# Shaping a minibinder for the FKBP-type domain of FKBP9

The target is a PPIase FKBP-type domain of bovine peptidyl-prolyl cis-trans isomerase FKBP9: GDFVRYHYVGTFPDGQKFDSSYDRDSTFNVFVGKGQLIAGMDQALVGMCVNERRFVKIPPKLAYGSDGVSGVIPPDSVLHFDVLLMDIW

The starting design is a minibinder of 94 residues: MYIEASAGEDRDGTVWLIIEDEEAPDDELVIYRLERNEDGEMGLYFYDEDGESVFVPEEELIEAAREAVRRELSNEEFAEAVREAVERARRRAQ

Folding the sequences together gives this model.
């Protein structure tokens, strides 16, 4: 379980942004594979190198499922991410 | 080649983009990695229905996204610009 710092932009399939670490001017900092992220993101970060960028399409069963996030993520949403890995500790 | 794409700009002026194969399944995790080609350039490989690949440098994709933001292009208009970049790259490889 590496500790990583990464930037991301999350959008819905129509391109509407729902979240961005850039808008907060700070990276997201987590341990990979520890359940601190939606499962799809944990999987997408495996094997990433520092300064690597990935575009990720995450199905709802690996994101927020049928529950969604009230007021933010509708039920059964496919989510897209632009991910840039900044650092590995 | 079936490309869906969107681009935007964050508060600090950072341009972002999302590019995907329209035929990619919605029920599976799909990851697109930027890779180095044989010349050491970073970019993205696009594949046609025959499995032939075309490499598009990241710089071209970022510039297309920046232009899309500047001109307020729709997602479909930006996707078309990406498809054109792929076609240009295909011609260069011939």
């Amino acid at each position: 379980g590496d500790f990583v710092r990464y930037h991301y932009v999350g959008t819905f399939p129509d391109g509407q942004k729902f979240d961005s670490s850039y808008d907060r001017d700070s990276t997201f900092n987590v341990f990979v594979g520890k359940g601190q992220l939606i499962a799809g993101m944990d999987q997408a970060l495996v094997g990433m190198c520092v300064n690597e960028r990935r575009f990720v399409k995450i199905p709802p069963k690996l994101a927020y499922g049928s529950d969604g996030v009230s007021g933010v993520i509708p039920p059964d949403s496919v989510l897209h991410f632009d991910v840039l890995l900044m650092d590995i500790w | 080649m079936y490309i869906e794409a969107s681009a935007g700009e964050d508060r600090d002026g950072t341009v972002w983009l999302i590019i995907e194969d329209e035929e990619a399944p919605d029920d599976e995790l799909v990851i697109y990695r930027l890779e180095r080609n044989e010349d050491g350039e970073m970019g993205l490989y696009f594949y046609d229905e025959d499995g032939e690949s075309v490499f598009v440098p990241e710089e071209e994709l970022i510039e297309a996204a920046r232009e899309a933001v500047r001109r307020e292009l729709s997602n479909e208009e930006f996707a078309e610009a990406v498809r054109e970049a792929v076609e240009r790259a295909r011609r260069r490889a011939q």

The site lies mostly on the target's β-strands. The binder's third strand and the loop after it pair, backbone to backbone, with target Arg53, Phe55 and Lys57, while its second strand lies against target Val9, Thr11, Phe55 and His80 through Asp82. To one side, binder residues 10 to 14 face a patch where target Tyr22 sits among Ser20, Asp23 and Asp25.

All structures and binding changes here are computed predictions, with nothing measured. Each candidate makes one replacement in the incumbent, the best design so far, and is compared with it.

## Aspartate 26 to histidine

Asp26, in a binder loop, forms a salt bridge with target Lys57 and rests against Val78. With histidine there, the candidate ranks worse. The model cannot place this binder with confidence, so there are no new contacts to read, though losing the negative charge beside Lys57 is a plausible cause.

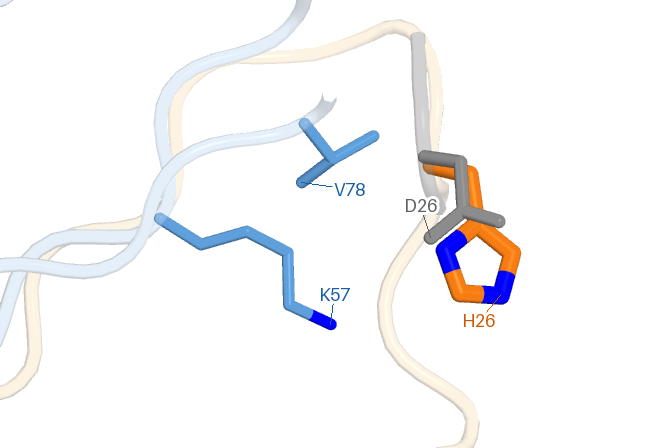
Aspartate 26 to histidine, with the old side chain in gray, the new one in orange, and target Lys57 and Val78 in blue. Throughout, dashed lines are the polar contacts of just the one model drawn; the text follows the consensus of the predictions, so the two can differ.

## Aspartate 10 to asparagine

On the binder's first strand, Asp10 makes a salt bridge with target Lys17, hydrogen bonds to Ser20 and touches Tyr22, but also sits near negatively charged Asp23. The asparagine version is predicted to bind far better and becomes the incumbent.

Asn10 keeps the Ser20 and Tyr22 contacts and sheds the charge. Relief from repulsion by Asp23 probably outweighs the lost salt bridge. Elsewhere, binder Ile19 meets target Phe55, and binder Glu20 loses its salt bridge to Lys57.

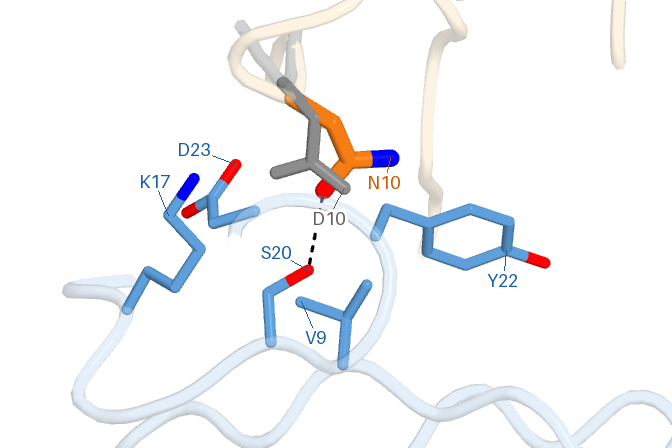
Aspartate 10 to asparagine, beside target Lys17, Ser20, Tyr22 and Asp23.

## Glutamate 20 to proline

The incumbent's Glu20, on the second strand, hydrogen bonds to target His80. Proline comes out far behind in the prediction. It touches His80 without that bond, and its neighbors suffer too: Leu17 loses a backbone hydrogen bond to target Asp82, while Ile18 and Ile19 let go of target Phe81 and Phe55, respectively. Proline's constrained backbone likely distorts the strand.

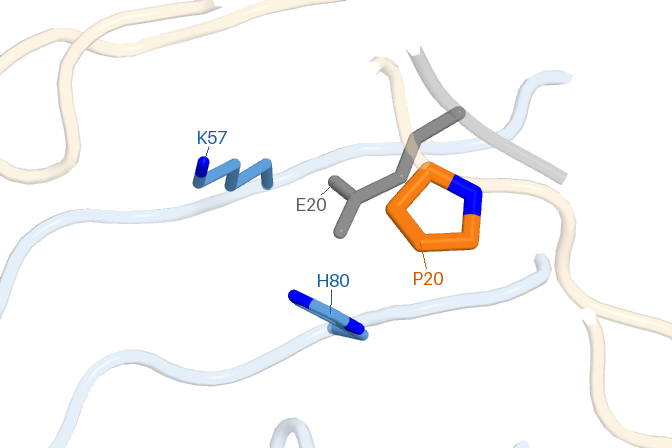
Glutamate 20 to proline, with target Lys57 and His80.

## Isoleucine 31 to tryptophan

Ile31, on the binder's third strand, nestles against target Ala44 and Arg54. Tryptophan is predicted to be very harmful. It retains both contacts and reaches target Val56, and binder Arg33 gains a salt bridge to Glu52. However, binder Leu44 leaves target Phe55, and Ile18 trades target Asp82 for Thr11. The large ring may force the surrounding interface into a poorer fit.

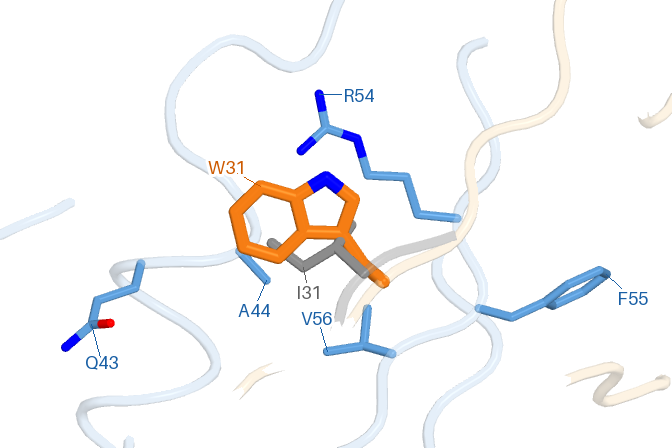
Isoleucine 31 to tryptophan, among target residues including Ala44, Arg54 and Val56.

## Asparagine 10 to leucine

Binder Asn10 hydrogen bonds to target Ser20 and leans on Tyr22. With leucine in its place, the candidate ranks far worse. The Tyr22 contact survives, but the Ser20 bond goes, as do backbone hydrogen bonds from binder Arg11 to target Asp23 and from Leu17 to Asp82. A new salt bridge from Arg11 to target Asp25 does not compensate. A greasy side chain seems ill suited to these polar surroundings.

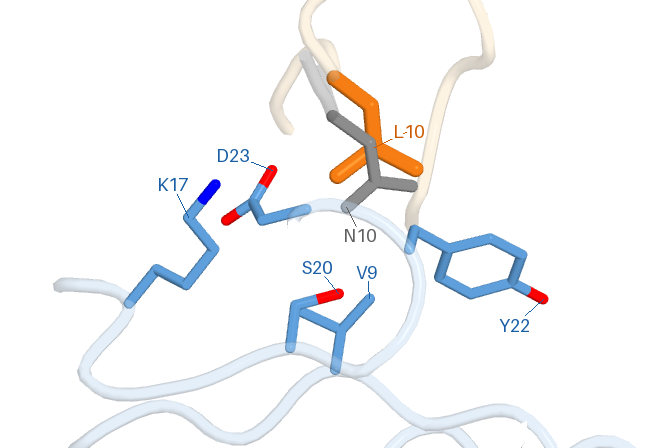
Asparagine 10 to leucine, near target Lys17, Ser20, Tyr22 and Asp23.

## Arginine 11 to aspartate

Arg11, in a binder loop, lies against target Asp23 and shares hydrogen bonds with it involving each residue's backbone. Aspartate is predicted to be harmless but no improvement, so arginine stays. Asp11 still touches Asp23 and keeps the bond from its own backbone, while losing the other and bringing like charges together. The backbone may matter more here than the side chain.

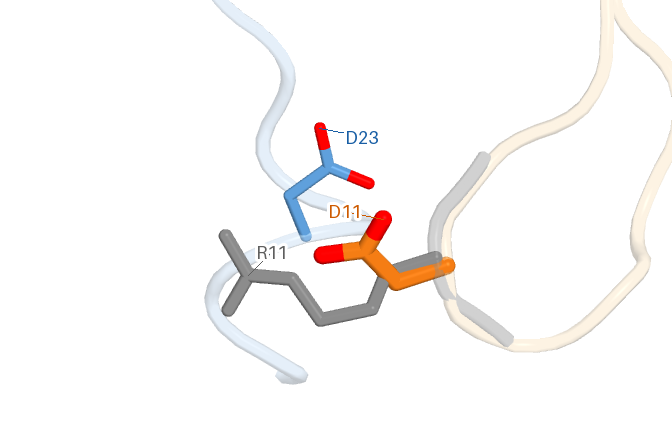
Arginine 11 to aspartate, next to target Asp23.

## Arginine 83 to leucine

Arg83 sits on the binder's second helix and has no lasting contact with the target. Leucine comes out ahead in the prediction and joins Asn10 in the incumbent. It does not engage the target either, and hydrogen bonds from binder Asn10 to target Ser20 and from the Arg11 backbone to Asp23 drop out. The contacts do not explain this gain.

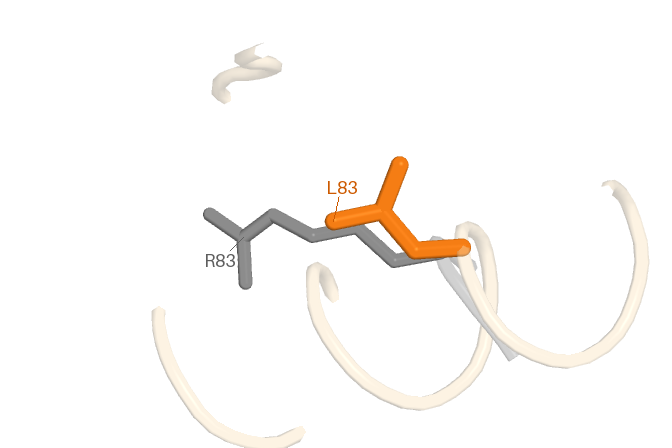
Arginine 83 to leucine, with no target residue close enough to draw.

## Threonine 14 to leucine

On the binder's second strand, Thr14 only grazes target Tyr22. The leucine candidate is much less likely to bind, by the model. Leu14 finds no stable partner, binder Asp12 ends up near the like charge of target Asp25, and binder Pro25 loses its backbone hydrogen bond to Lys57. A larger, nonpolar residue may shift the adjoining loop unfavorably.

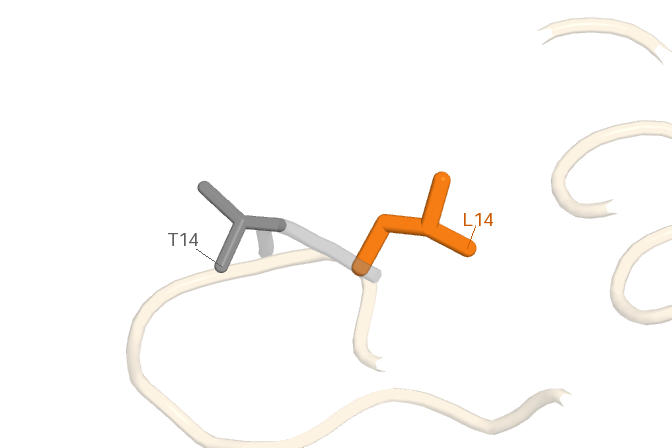
Threonine 14 to leucine, with the old binder laid onto the new pose and no target residue near enough to draw.

## Arginine 33 to proline

Arg33, on the binder's third strand, lies against target Arg54 despite their shared positive charge. Proline ranks far worse, and the model settles on no reliable arrangement for the complex. Proline lacks a backbone NH and fits strands poorly, so it probably disrupts the pairing that neighboring Tyr32 and Leu34 make with the target.

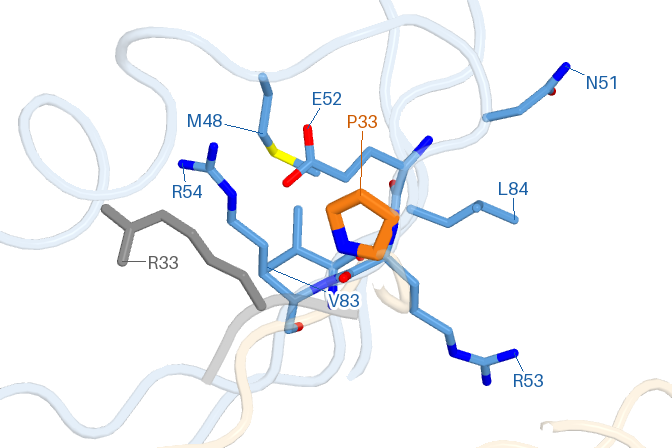
Arginine 33 to proline, with the variant laid onto the earlier design's pose near target Glu52, Arg53 and Arg54.

## Leucine 34 to tyrosine

Just past that strand, binder Leu34 pairs its backbone with target Arg53 and presses against Arg53 and Phe55. The tyrosine version is predicted to bind worse. It preserves those contacts, and binder residues 9 to 11 even gain hydrogen bonds, but Leu17 loses its backbone bond to target Asp82. The ring may be awkward to accommodate, although the contacts give no clear answer.

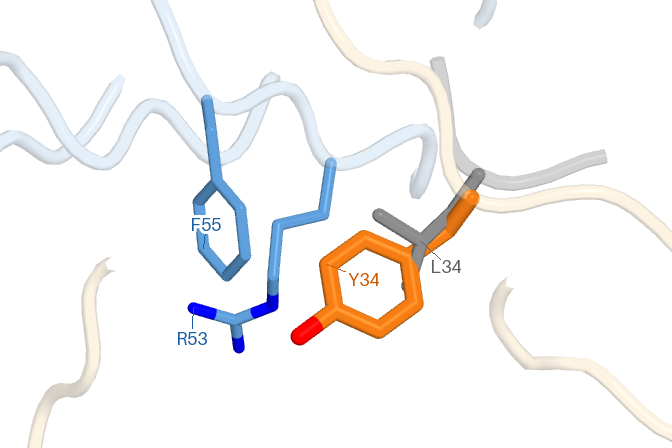
Leucine 34 to tyrosine, with target Arg53 and Phe55.

## Glutamate 4 to arginine

Glu4, on the binder's first strand, makes only glancing contact with target Pro13. Arginine is predicted to be helpful and is carried forward with Asn10 and Leu83. Arg4 has no consistent target partner, and binder Glu20 loses its hydrogen bond to His80, so the contacts offer no explanation. Reducing the net negative charge of this very acidic binder is one possibility.

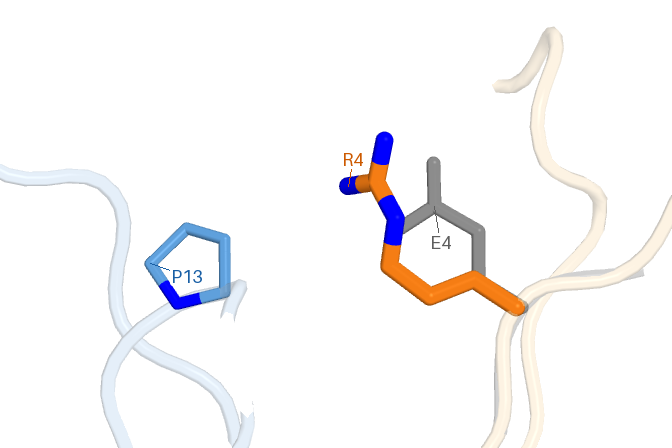
Glutamate 4 to arginine, near target Pro13.

## Leucine 17 to isoleucine

Leu17, on the binder's second strand, touches target Phe55 and hydrogen bonds through its backbone to Asp82. Isoleucine ranks about the same, and the incumbent stands. Both interactions persist, suggesting that either hydrophobic shape serves. The hydrogen bonds from binder Asn10 to target Ser20 and from the Arg11 backbone to Asp23 return without evident benefit.

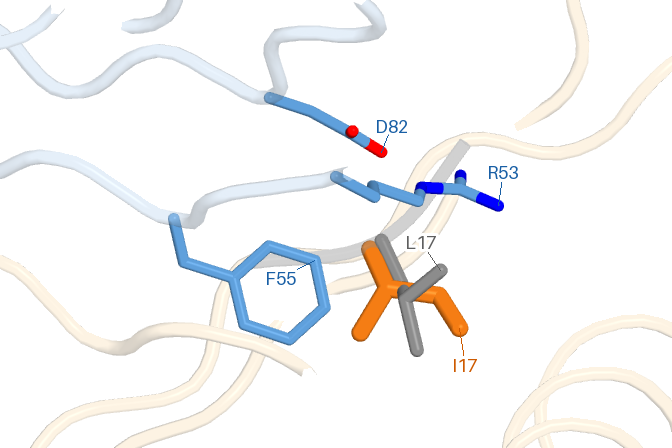
Leucine 17 to isoleucine, beside target Arg53, Phe55 and Asp82.

## Isoleucine 18 to leucine

Next along the strand, binder Ile18 covers target His80, Phe81 and Asp82. Leucine comes out roughly level in the prediction and is not kept. It holds the same partners and adds target Thr11 and Phe55. Touching more residues apparently adds little where a similar side chain already fits.

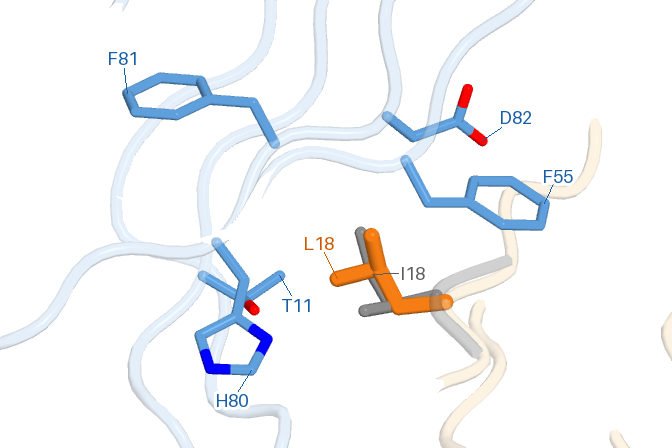
Isoleucine 18 to leucine, among target Thr11, Phe55, His80, Phe81 and Asp82.

## Asparagine 10 to isoleucine

In the current incumbent, Asn10 simply rests on target Tyr22. Isoleucine is predicted to be harmful. It also meets Tyr22, but binder Arg11 loses its hydrogen bond to the backbone of target Asp23. Together with the aspartate and leucine results, this suggests that position 10 suits a side chain that is polar yet uncharged.

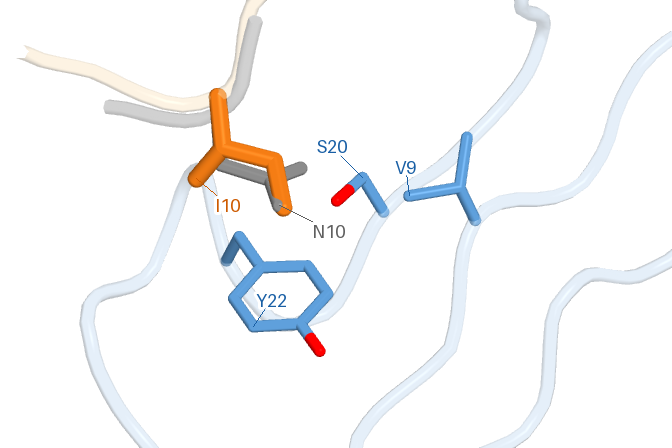
Asparagine 10 to isoleucine, with target Val9, Ser20 and Tyr22.

## Asparagine 75 to isoleucine

From the binder's second helix, Asn75 hydrogen bonds to the backbone of target Asp14. The isoleucine candidate ranks worse. Ile75 touches Asp14, but its side chain cannot form that bond. The loss probably outweighs gains elsewhere, where binder Ile18, Glu20 and Arg33 pick up interactions with target Thr11, His80 and Glu52, respectively.

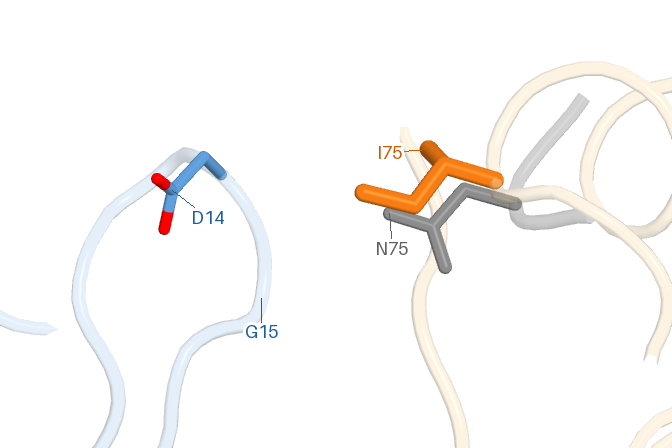
Asparagine 75 to isoleucine, beside target Asp14 and Gly15.

## Aspartate 26 to valine

Binder Asp26 still pairs its charge with target Lys57 and contacts Val78. With valine, the design is less likely to bind, by the model. Val26 merely brushes target Lys57, Pro59 and Val78. Binder Val30 gains contact with Lys57, but Glu20's salt bridge to that lysine, present again in the incumbent, disappears. As with histidine, the likely problem is removing an acid that complements Lys57.

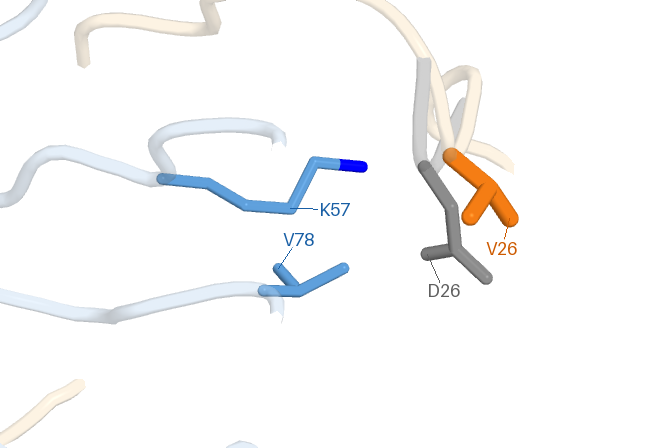
Aspartate 26 to valine, with target Lys57 and Val78.

## Threonine 14 to isoleucine

Binder Thr14 skims target Tyr22, and isoleucine shares its branching close to the backbone. This candidate is predicted to bind far worse. Ile14 sits more fully against Tyr22, yet binder Asp12 again approaches target Asp25, just as with leucine. Threonine's small size or its hydroxyl may help hold the loop so that those acids stay apart.

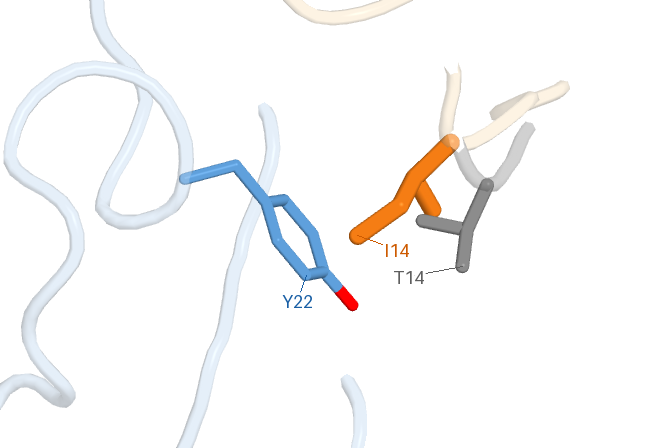
Threonine 14 to isoleucine, next to target Tyr22.

## Aspartate 12 to lysine

Within that binder loop, Asp12 has only faint contact with target Tyr22. Lysine comes out behind in the prediction. It reaches target Asp25 but forms no salt bridge. Binder Asn10 and Arg11 gain hydrogen bonds, while Val15 loses its backbone bond to target Arg53. The loop's gains may come at the expense of the second strand.

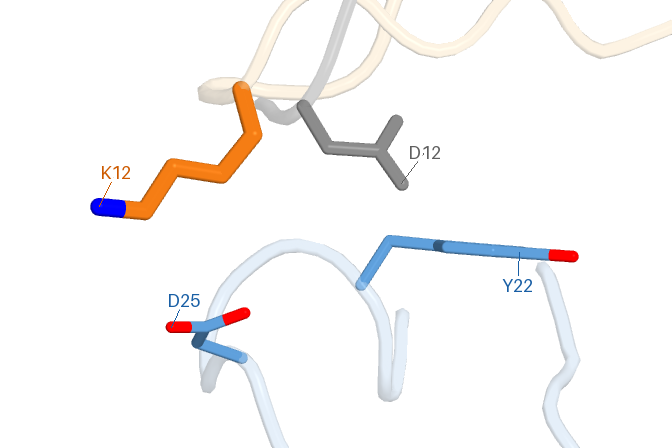
Aspartate 12 to lysine, near target Tyr22 and Asp25.

## Proline 25 to glutamine

Pro25, in a binder loop, accepts a hydrogen bond from target Lys57 through its backbone. Glutamine ranks worse. The bond is gone, leaving only a marginal contact with Lys57. Proline's rigidity plausibly keeps this loop's backbone oxygen facing the lysine.

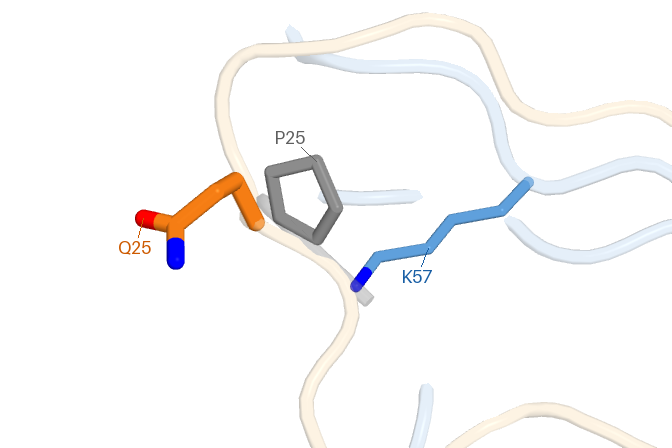
Proline 25 to glutamine, beside target Lys57.

## The resulting design

The best design combines aspartate 10 to asparagine, arginine 83 to leucine and glutamate 4 to arginine. It is predicted to bind far better than the start, with a confidently modelled interface.

Its sequence is: MYIRASAGENRDGTVWLIIEDEEAPDDELVIYRLERNEDGEMGLYFYDEDGESVFVPEEELIEAAREAVRRELSNEEFAEAVLEAVERARRRAQ

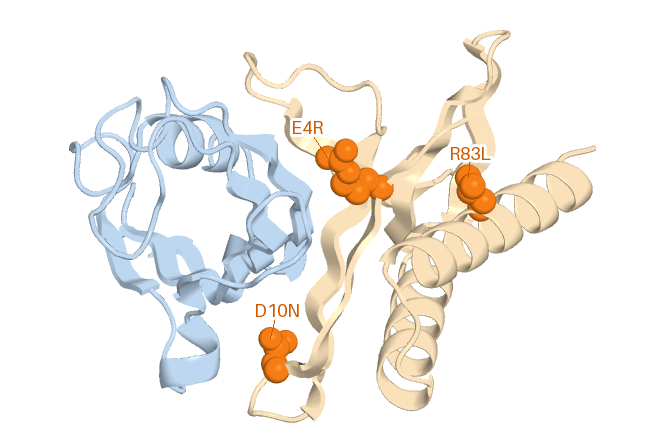
The whole final complex, with the target in pale blue, the binder in pale orange and the side chains that differ from the start as orange spheres.

## What this target wants from a binder

The predictions favor an intact strand pairing, with binder Val30, Tyr32 and Leu34 bonded to the backbone of target Lys57, Phe55 and Arg53. Hydrophobic side chains at binder positions 16 to 19, 29, 31, 32, 34 and 44 fill out the interface. Swapping leucine and isoleucine is tolerated at 17 and 18, whereas the bulkier aromatics tried at 31 and 34 and prolines at strand positions 20 and 33 are disfavored.

Around target Lys57, the model prefers an acidic Asp26 and a rigid Pro25, with Glu20 nearby. Around target Tyr22 and Asp23, it prefers a neutral, polar Asn10 and a small, polar Thr14, and it also favors Asn75 for bonding to the backbone of target Asp14. Every hydrophobic replacement tried at 10, 14, 26 and 75 ranks worse.

Charge effects depend on position: removing the negative charge with asparagine at 10 is predicted to help greatly, while reversing the charge is neutral at 11 and harmful at 12. The predictions also favor Arg4 and Leu83, for reasons the interface does not reveal.